# Side-chain substitutions in a minibinder against a Pseudomonas NTF2 fold immunity protein

The surface covered by the binder ran from a helix bearing aromatic and aliphatic side chains, across several loops and a second helical segment, to a set of strands. It belonged to an NTF2 fold immunity protein from Pseudomonas. The 71-residue minibinder met this surface mainly through its second helix and the loop that followed it.

Target sequence: MIKELDKNDPESTLLAFMSSMKDWEGEFFEVWKDNLSKGINGRGIYTDHINGLENILERFSVRGKLNWGRLIDLGCTKPVTYDPDIDSISVISQDEKKAILEVKSGYEYNNDSRFNMAKKYGSWKIVKIEILAYDGKWKRSAL

Starting binder sequence: NEEEKEILKIFKEYFKIYKKLMKALKKGEKLSKEERQLLIDLSIALHYLRKILQQYGHDFFDDGFFFFSFF

Backbone model:
Amino acid sequence: MIKELDKNDPESTLLAFMSSMKDWEGEFFEVWKDNLSKGINGRGIYTDHINGLENILERFSVRGKLNWGRLIDLGCTKPVTYDPDIDSISVISQDEKKAILEVKSGYEYNNDSRFNMAKKYGSWKIVKIEILAYDGKWKRSAL
Amino acid sequence: NEEEKEILKIFKEYFKIYKKLMKALKKGEKLSKEERQLLIDLSIALHYLRKILQQYGHDFFDDGFFFFSFF
Repeated sequence: MIKELDKNDPESTLLAFMSSMKDWEGEFFEVWKDNLSKGINGRGIYTDHINGLENILERFSVRGKLNWGRLIDLGCTKPVTYDPDIDSISVISQDEKKAILEVKSGYEYNNDSRFNMAKKYGSWKIVKIEILAYDGKWKRSAL
Repeated sequence: NEEEKEILKIFKEYFKIYKKLMKALKKGEKLSKEERQLLIDLSIALHYLRKILQQYGHDFFDDGFFFFSFF
């Protein structure tokens, strides 16, 4: 569920987050699709998935209405939002306490994103994510 | 942008149908096999369209489009 870090640095943290979200999103999509095909739906049947997503967000990010917005809609898609196997990570800037990392999606219609990260109490956390719009401007998004 | 307007129109149309079917399911109505498959297809399409609209700069924080809800 939550992936272990190789190193305590922003890139390793982001990779662990992306891998954890890929696993969560992939599993939830299949369970949701299977249940809906049987006419079964309702937030209450997904308590374990909600808790799992909350644990990922708490481990890797700063709590915020927008950062944690996926807990509201439990959004999942194909292709997955983050795929560390095909997405490219670039370090835009980094110092001892802050980092900006850019992720270029390997999927044609997925958003490119920019992660603002900060070191909080000895651990790197995602402070906010932005996605690249067609006009070239970065727009805040949920994780 | 004309492409953006067309995509937004399709998104709103699909979302209306999706919400109607989900409301019926929540009331305990039995959906047909075709209606259940339609819900799955619409959900996939709506998430895809949302990703495209975000690239056109749409802010999905308005109540009607805020984080497409499966529930």

Each step made one or two substitutions in the best binder so far, called the reference, and compared the variant with it. All structures and effects described here came from computation, and none was measured by experiment.

## 1. G57L

Binder Gly57, in the loop just beyond helix 2, only grazed target Ala133 and Lys139. For G57L, the predicted outcome was a loss of affinity, and the starting design remained the reference.

The variant could not be placed on the target with confidence. Glycine can adopt backbone angles unfavorable to leucine, and the turn out of the helix may have needed that freedom.

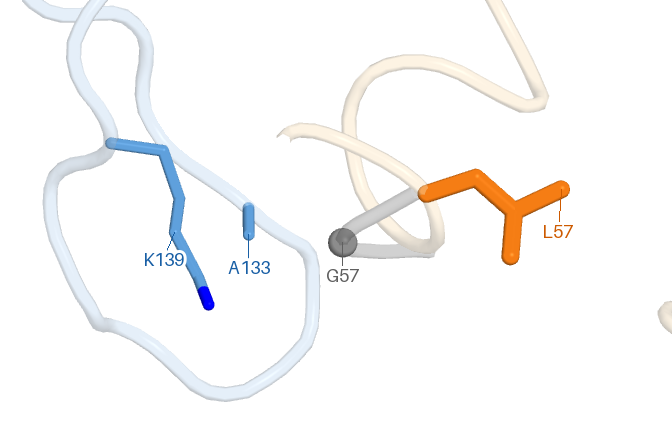
G57L near target Ala133 and Lys139, with the variant laid onto the earlier pose, the old side chain in gray, the new one in orange and target residues in blue. The close-ups each come from a single predicted structure, whose polar contacts are dashed; the discussion ignores those that don't recur across predictions.

## 2. F70M

Phe70, near the end of the binder's terminal loop, lay against target Trp32, Leu74, Gly75 and Cys76, and its backbone hydrogen-bonded to Asn41. After F70M, the predicted affinity was higher, and the variant became the reference.

Methionine traded target Gly75 for Phe28, kept the other contacts, and added hydrogen bonds from its backbone to Trp32 and the backbone of Asp73. A flexible hydrophobic chain probably let the loop settle better than a rigid ring did, although a few contacts elsewhere were lost.

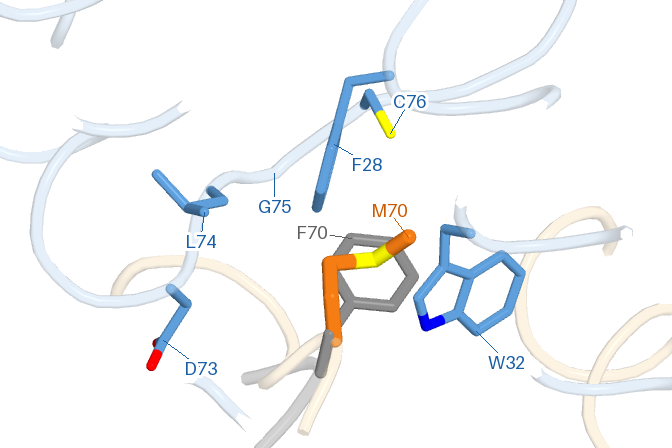
F70M among target Phe28, Trp32 and Asp73 to Cys76.

## 3. K51L/S69K

Lys51, on binder helix 2, hydrogen-bonded to target Asn110 and the backbone of Pro79, and through its own backbone to Asn111. Binder Ser69, in the loop, brushed target Asp73. In models of the complex, the K51L/S69K variant bound far less favorably than the reference and was discarded.

Leu51 made only marginal contact with target Tyr109 to Asn111, while Lys69 gained a hydrogen bond to the backbone of target Cys76. Losing the polar bonds at position 51 was a plausible cause, but the two substitutions were not separated.

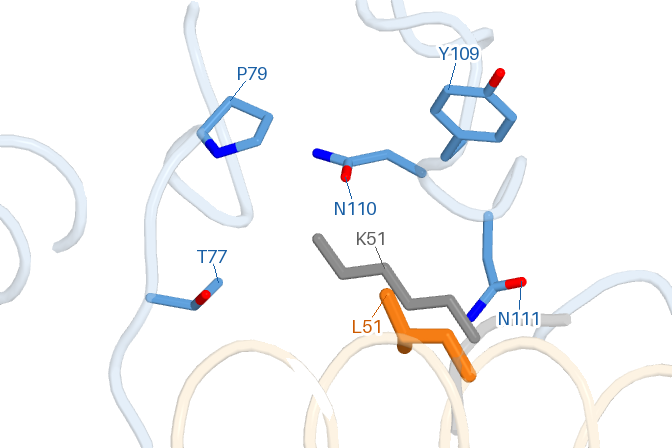
K51L with target Thr77, Pro79 and Tyr109 to Asn111.

## 4. F71Y

The binder's last residue, Phe71, rested among target Phe28, Gly42, Arg43, Tyr46 and Leu74. Where F71Y was made, the computed affinity slipped, so phenylalanine stayed.

Tyr71 had left this site and merely skimmed target Asn41, and the neighboring binder Met70 lost two of its interactions. The largely hydrophobic site may have offered neither room nor a partner for the added hydroxyl.

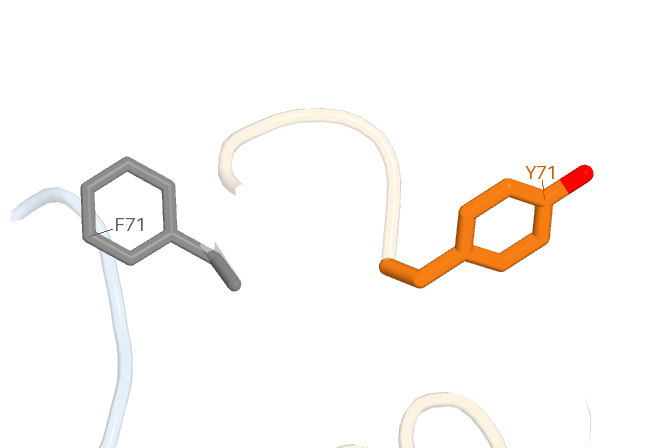
F71Y, with the old binder laid onto the new pose.

## 5. Y48R

Tyr48, on binder helix 2, leaned against target Pro79 and Tyr109. For Y48R, the prediction was a gain of affinity, and the substitution was carried forward alongside F70M.

Arg48 retained only the contact with target Tyr109, and binder Met70 lost touch with target Phe28, so the contacts did not explain the gain. Arginine may have suited a partly exposed position, since it can lie against an aromatic ring while keeping its charge hydrated.

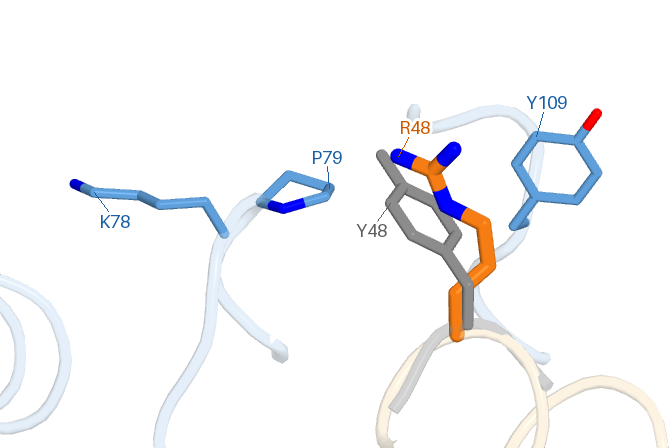
Y48R beside target Lys78, Pro79 and Tyr109.

## 6. L25Y/L39E

Binder Leu25, on helix 1, touched target Gly39, and binder Leu39, on helix 2, touched target Leu36. After L25Y/L39E, the modelled affinity was much lower, and neither substitution was kept.

No reliable pose emerged. Placing a carboxylate against a leucine would be expected to cost energy, although the bulkier tyrosine could also have contributed.

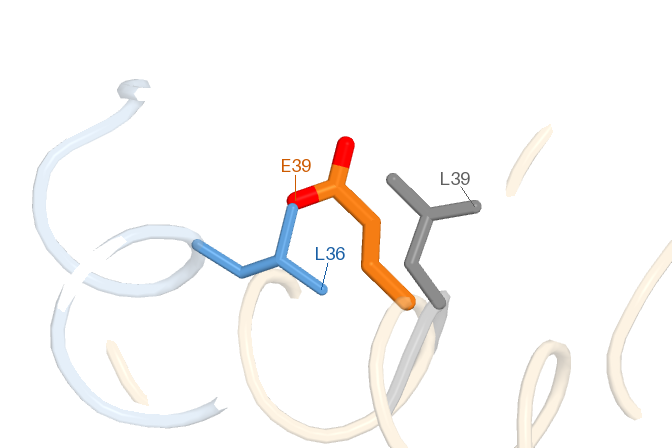
L39E next to target Leu36.

## 7. L25F/M70Y

In the reference, binder Leu25 contacted target Gly39, and the backbone of binder Met70 hydrogen-bonded to target Asn41. In the modelled complex, L25F/M70Y bound far less favorably, leaving the reference unchanged.

Phe25 reached target Leu36 and Asn41 as well as Gly39, but Tyr70 lost the backbone bond and scarcely met target Asp73. This suggested that tyrosine unseated the terminal loop, though neither substitution was tested alone.

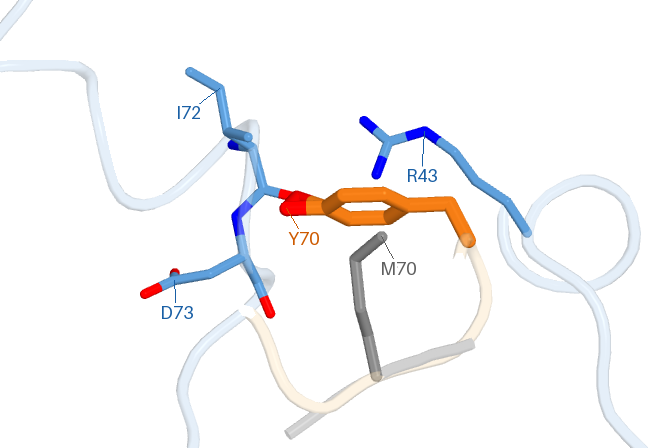
M70Y near target Arg43, Ile72 and Asp73, with the old binder laid onto the new pose.

## 8. F71E

Binder Phe71 still occupied the site lined by target Phe28, Gly42, Arg43, Tyr46 and Leu74. Where F71E was made, the predicted affinity fell sharply, and the variant was set aside.

Glu71 held no lasting contact, even with target Arg43, and binder Met70 lost its backbone bond to target Asn41. Together with step 4, this implied a preference for a nonpolar ring, with a charge tolerated even less than a hydroxyl.

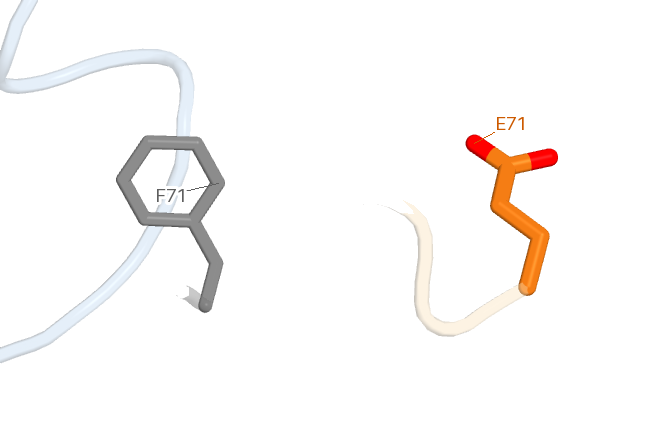
F71E, with the old binder superimposed on the new pose.

## 9. L39R/K51R

On binder helix 2, Leu39 lay against target Leu36, while Lys51 touched and hydrogen-bonded to target Asn110. For L39R/K51R, the predicted outcome was a large loss of affinity, and the reference stood.

The variant's placement was too uncertain to assign contacts. As in step 6, a charge had replaced the leucine facing target Leu36, which hinted at a need for hydrophobicity there. Both steps included a second substitution, however, and Arg51 might itself have fitted poorly.

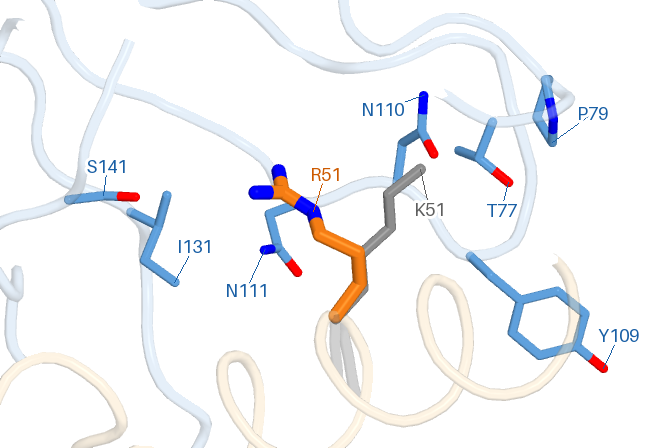
K51R with target Thr77, Pro79 and Tyr109 to Asn111, the variant laid onto the earlier pose.

## 10. K51H

Binder Lys51, with its hydrogen bond to target Asn110, was next replaced alone. After K51H, the computed affinity was lower, and lysine was retained.

His51 only grazed target Tyr109, Asn110 and Asn111. Histidine is shorter and mostly uncharged, and probably could not reproduce the bond. A preference for lysine's slender chain and terminal amine would also fit the leucine and arginine variants.

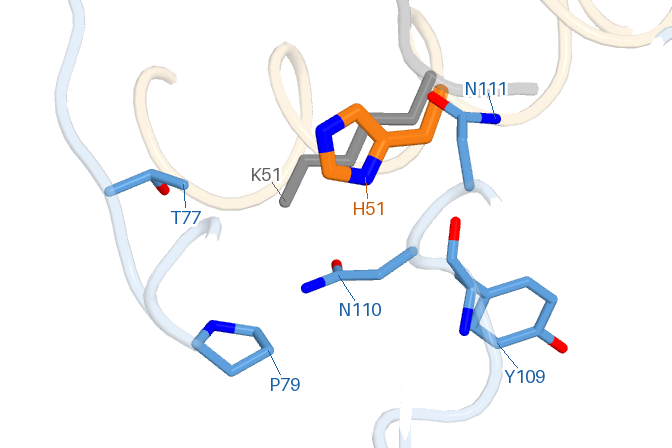
K51H beside target Thr77, Pro79 and Tyr109 to Asn111.

## 11. F65L

Phe65, in the binder's loop, had no persistent contact with the target. In models of the complex, F65L bound about as favorably as the reference and was not adopted.

Leu65 likewise found no steady partner, so the ring seemed to contribute little to the interface.

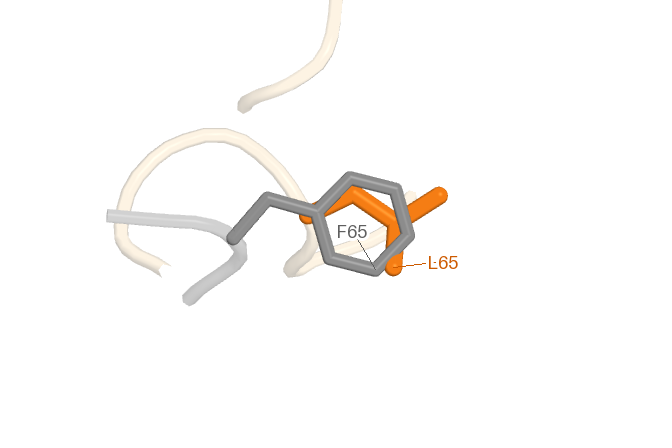
F65L, with no target residue near enough to be drawn.

## 12. I44R

Ile44, in the middle of binder helix 2, sat against target Phe29. Where I44R was made, the expected affinity dropped steeply, and isoleucine stayed.

The models gave no dependable arrangement of the complex. A long, charged side chain probably disrupted the close hydrophobic fit between the helices, in contrast to position 48, one turn away, where arginine had been favored.

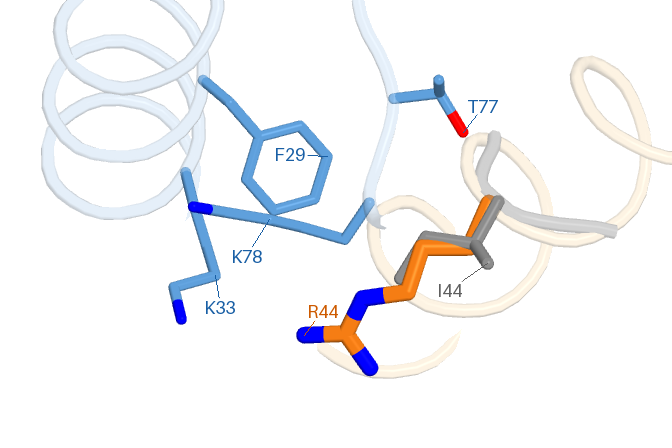
I44R with target Phe29, Lys33, Thr77 and Lys78.

## 13. I40Q

Ile40, also on binder helix 2, nestled against target Trp32, Lys33 and Leu36. For I40Q, a large loss of affinity was predicted, and the substitution was rejected.

The variant had no well-defined pose. Its amide would presumably have had to shed water against a mostly nonpolar patch, suggesting that even uncharged polarity was costly here.

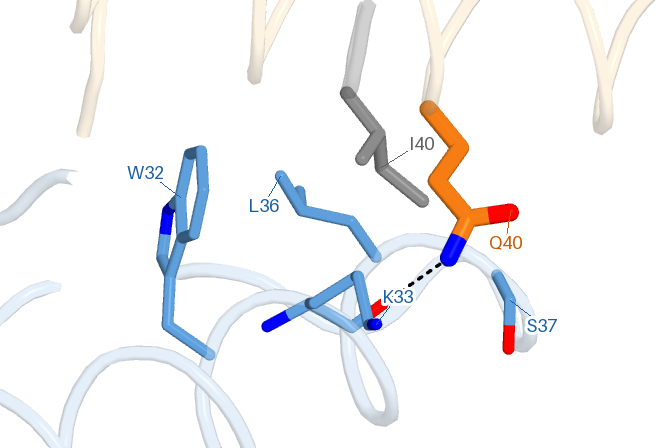
I40Q among target Trp32, Lys33, Leu36 and Ser37.

## 14. Q55R/F61Y

Gln55, near the end of binder helix 2, hydrogen-bonded to target Asn111 and Tyr134, and also met Tyr134 through packing and a bond between backbones. Binder Phe61, in the loop, contacted target Leu66, Ser141 and Ala142. After Q55R/F61Y, the predicted affinity was higher, and the variant became the reference.

Arg55 preserved the glutamine's interactions and added hydrogen bonds to the backbone of target Glu108, Tyr109 and Asn110. Tyr61 lay against target Leu66, Gly69, Asp73 and Ala142 and hydrogen-bonded to Asp73, while binder Gln54 gained a bond to target Ser141. Arginine's several donors suit a loop's carbonyls, and a tyrosine hydroxyl suits a carboxylate, so either or both could have produced the gain.

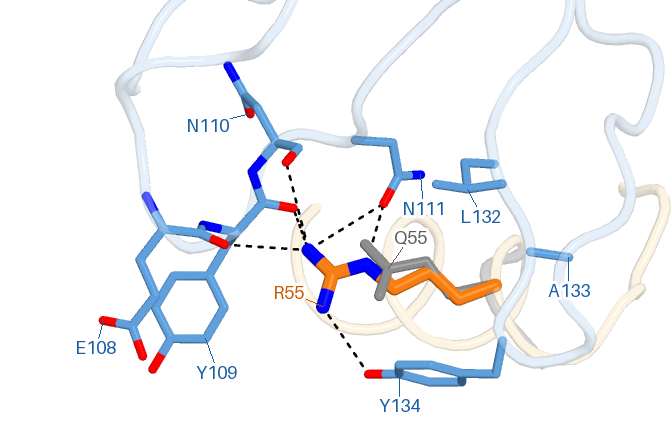
Q55R with target Glu108 to Asn111 and Leu132 to Tyr134.

## 15. F65Y

Binder Phe65 remained without a steady partner on the target. In the modelled complex, F65Y bound about as well as the reference, which was kept.

Tyr65 formed no lasting contact either. As in step 11, the position appeared to lie outside the interface.

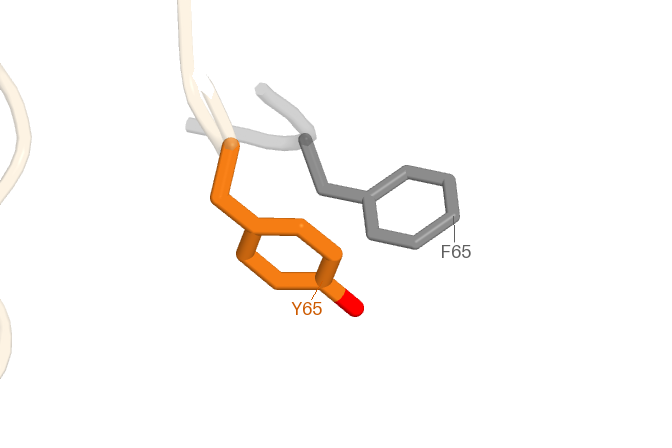
F65Y, with no target residue close enough to appear.

## 16. S43N

Ser43, on binder helix 2, touched target Trp32. Where S43N was made, the predicted affinity was roughly preserved, and serine was retained.

Asn43 kept that contact and hydrogen-bonded to target Thr77 and the backbone of Cys76. Packing elsewhere was both gained and lost, and the salt bridge from binder Arg50 to target Asp73 disappeared. These changes may have cancelled, showing that added hydrogen bonds need not improve a design.

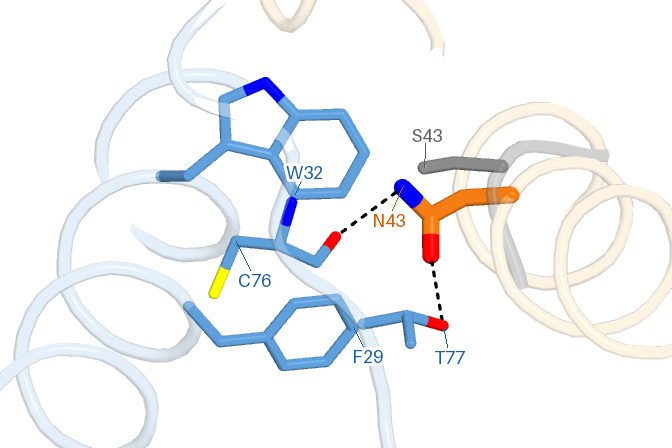
S43N near target Phe29, Trp32, Cys76 and Thr77.

## The final design and the target's preferences

The best design was the reference from step 14, carrying Y48R/Q55R/F61Y/M70 in place of the original residues, the last from F70M. It was predicted to bind far better than the starting design, and its interface was modelled with confidence.

Final binder sequence: NEEEKEILKIFKEYFKIYKKLMKALKKGEKLSKEERQLLIDLSIALHRLRKILQRYGHDFYDDGFFFFSMF

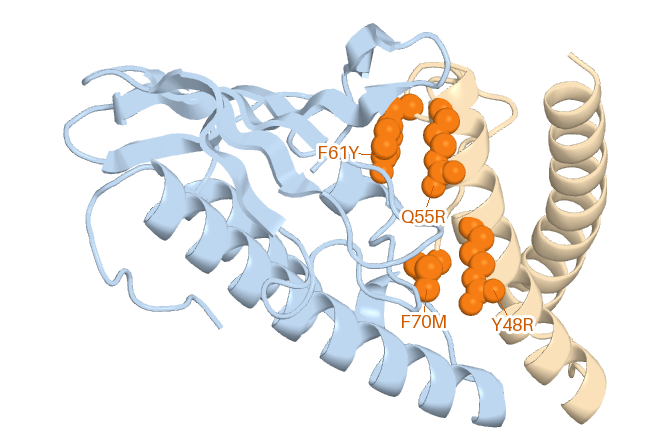
The final complex, with the target in pale blue, the binder in pale orange and the side chains that differ from the start as orange spheres.

Along binder helix 2, the predictions favored hydrophobic side chains at positions 40 and 44, and probably 39, facing target Phe29, Trp32 and Leu36. Further along they favored long, basic residues: arginine at 48, for reasons the contacts left unclear, and lysine at 51, bonded to target Asn110. Binder Arg55 and Tyr61 were favored as a pair, donating hydrogen bonds to the target loop at Glu108 to Asn111 and to target Asp73, respectively. At the binder's tip, they preferred a flexible methionine at 70 and a nonpolar phenylalanine at 71, around target Leu74.

The changes to avoid, by these predictions, were polarity or charge on the hydrophobic stretch of helix 2, a hydroxyl or carboxylate at 71, replacement of Lys51, leucine in place of Gly57 and, less certainly, tyrosine at 70. Binder positions 43 and 65 tolerated the substitutions tried, with no clear predicted benefit.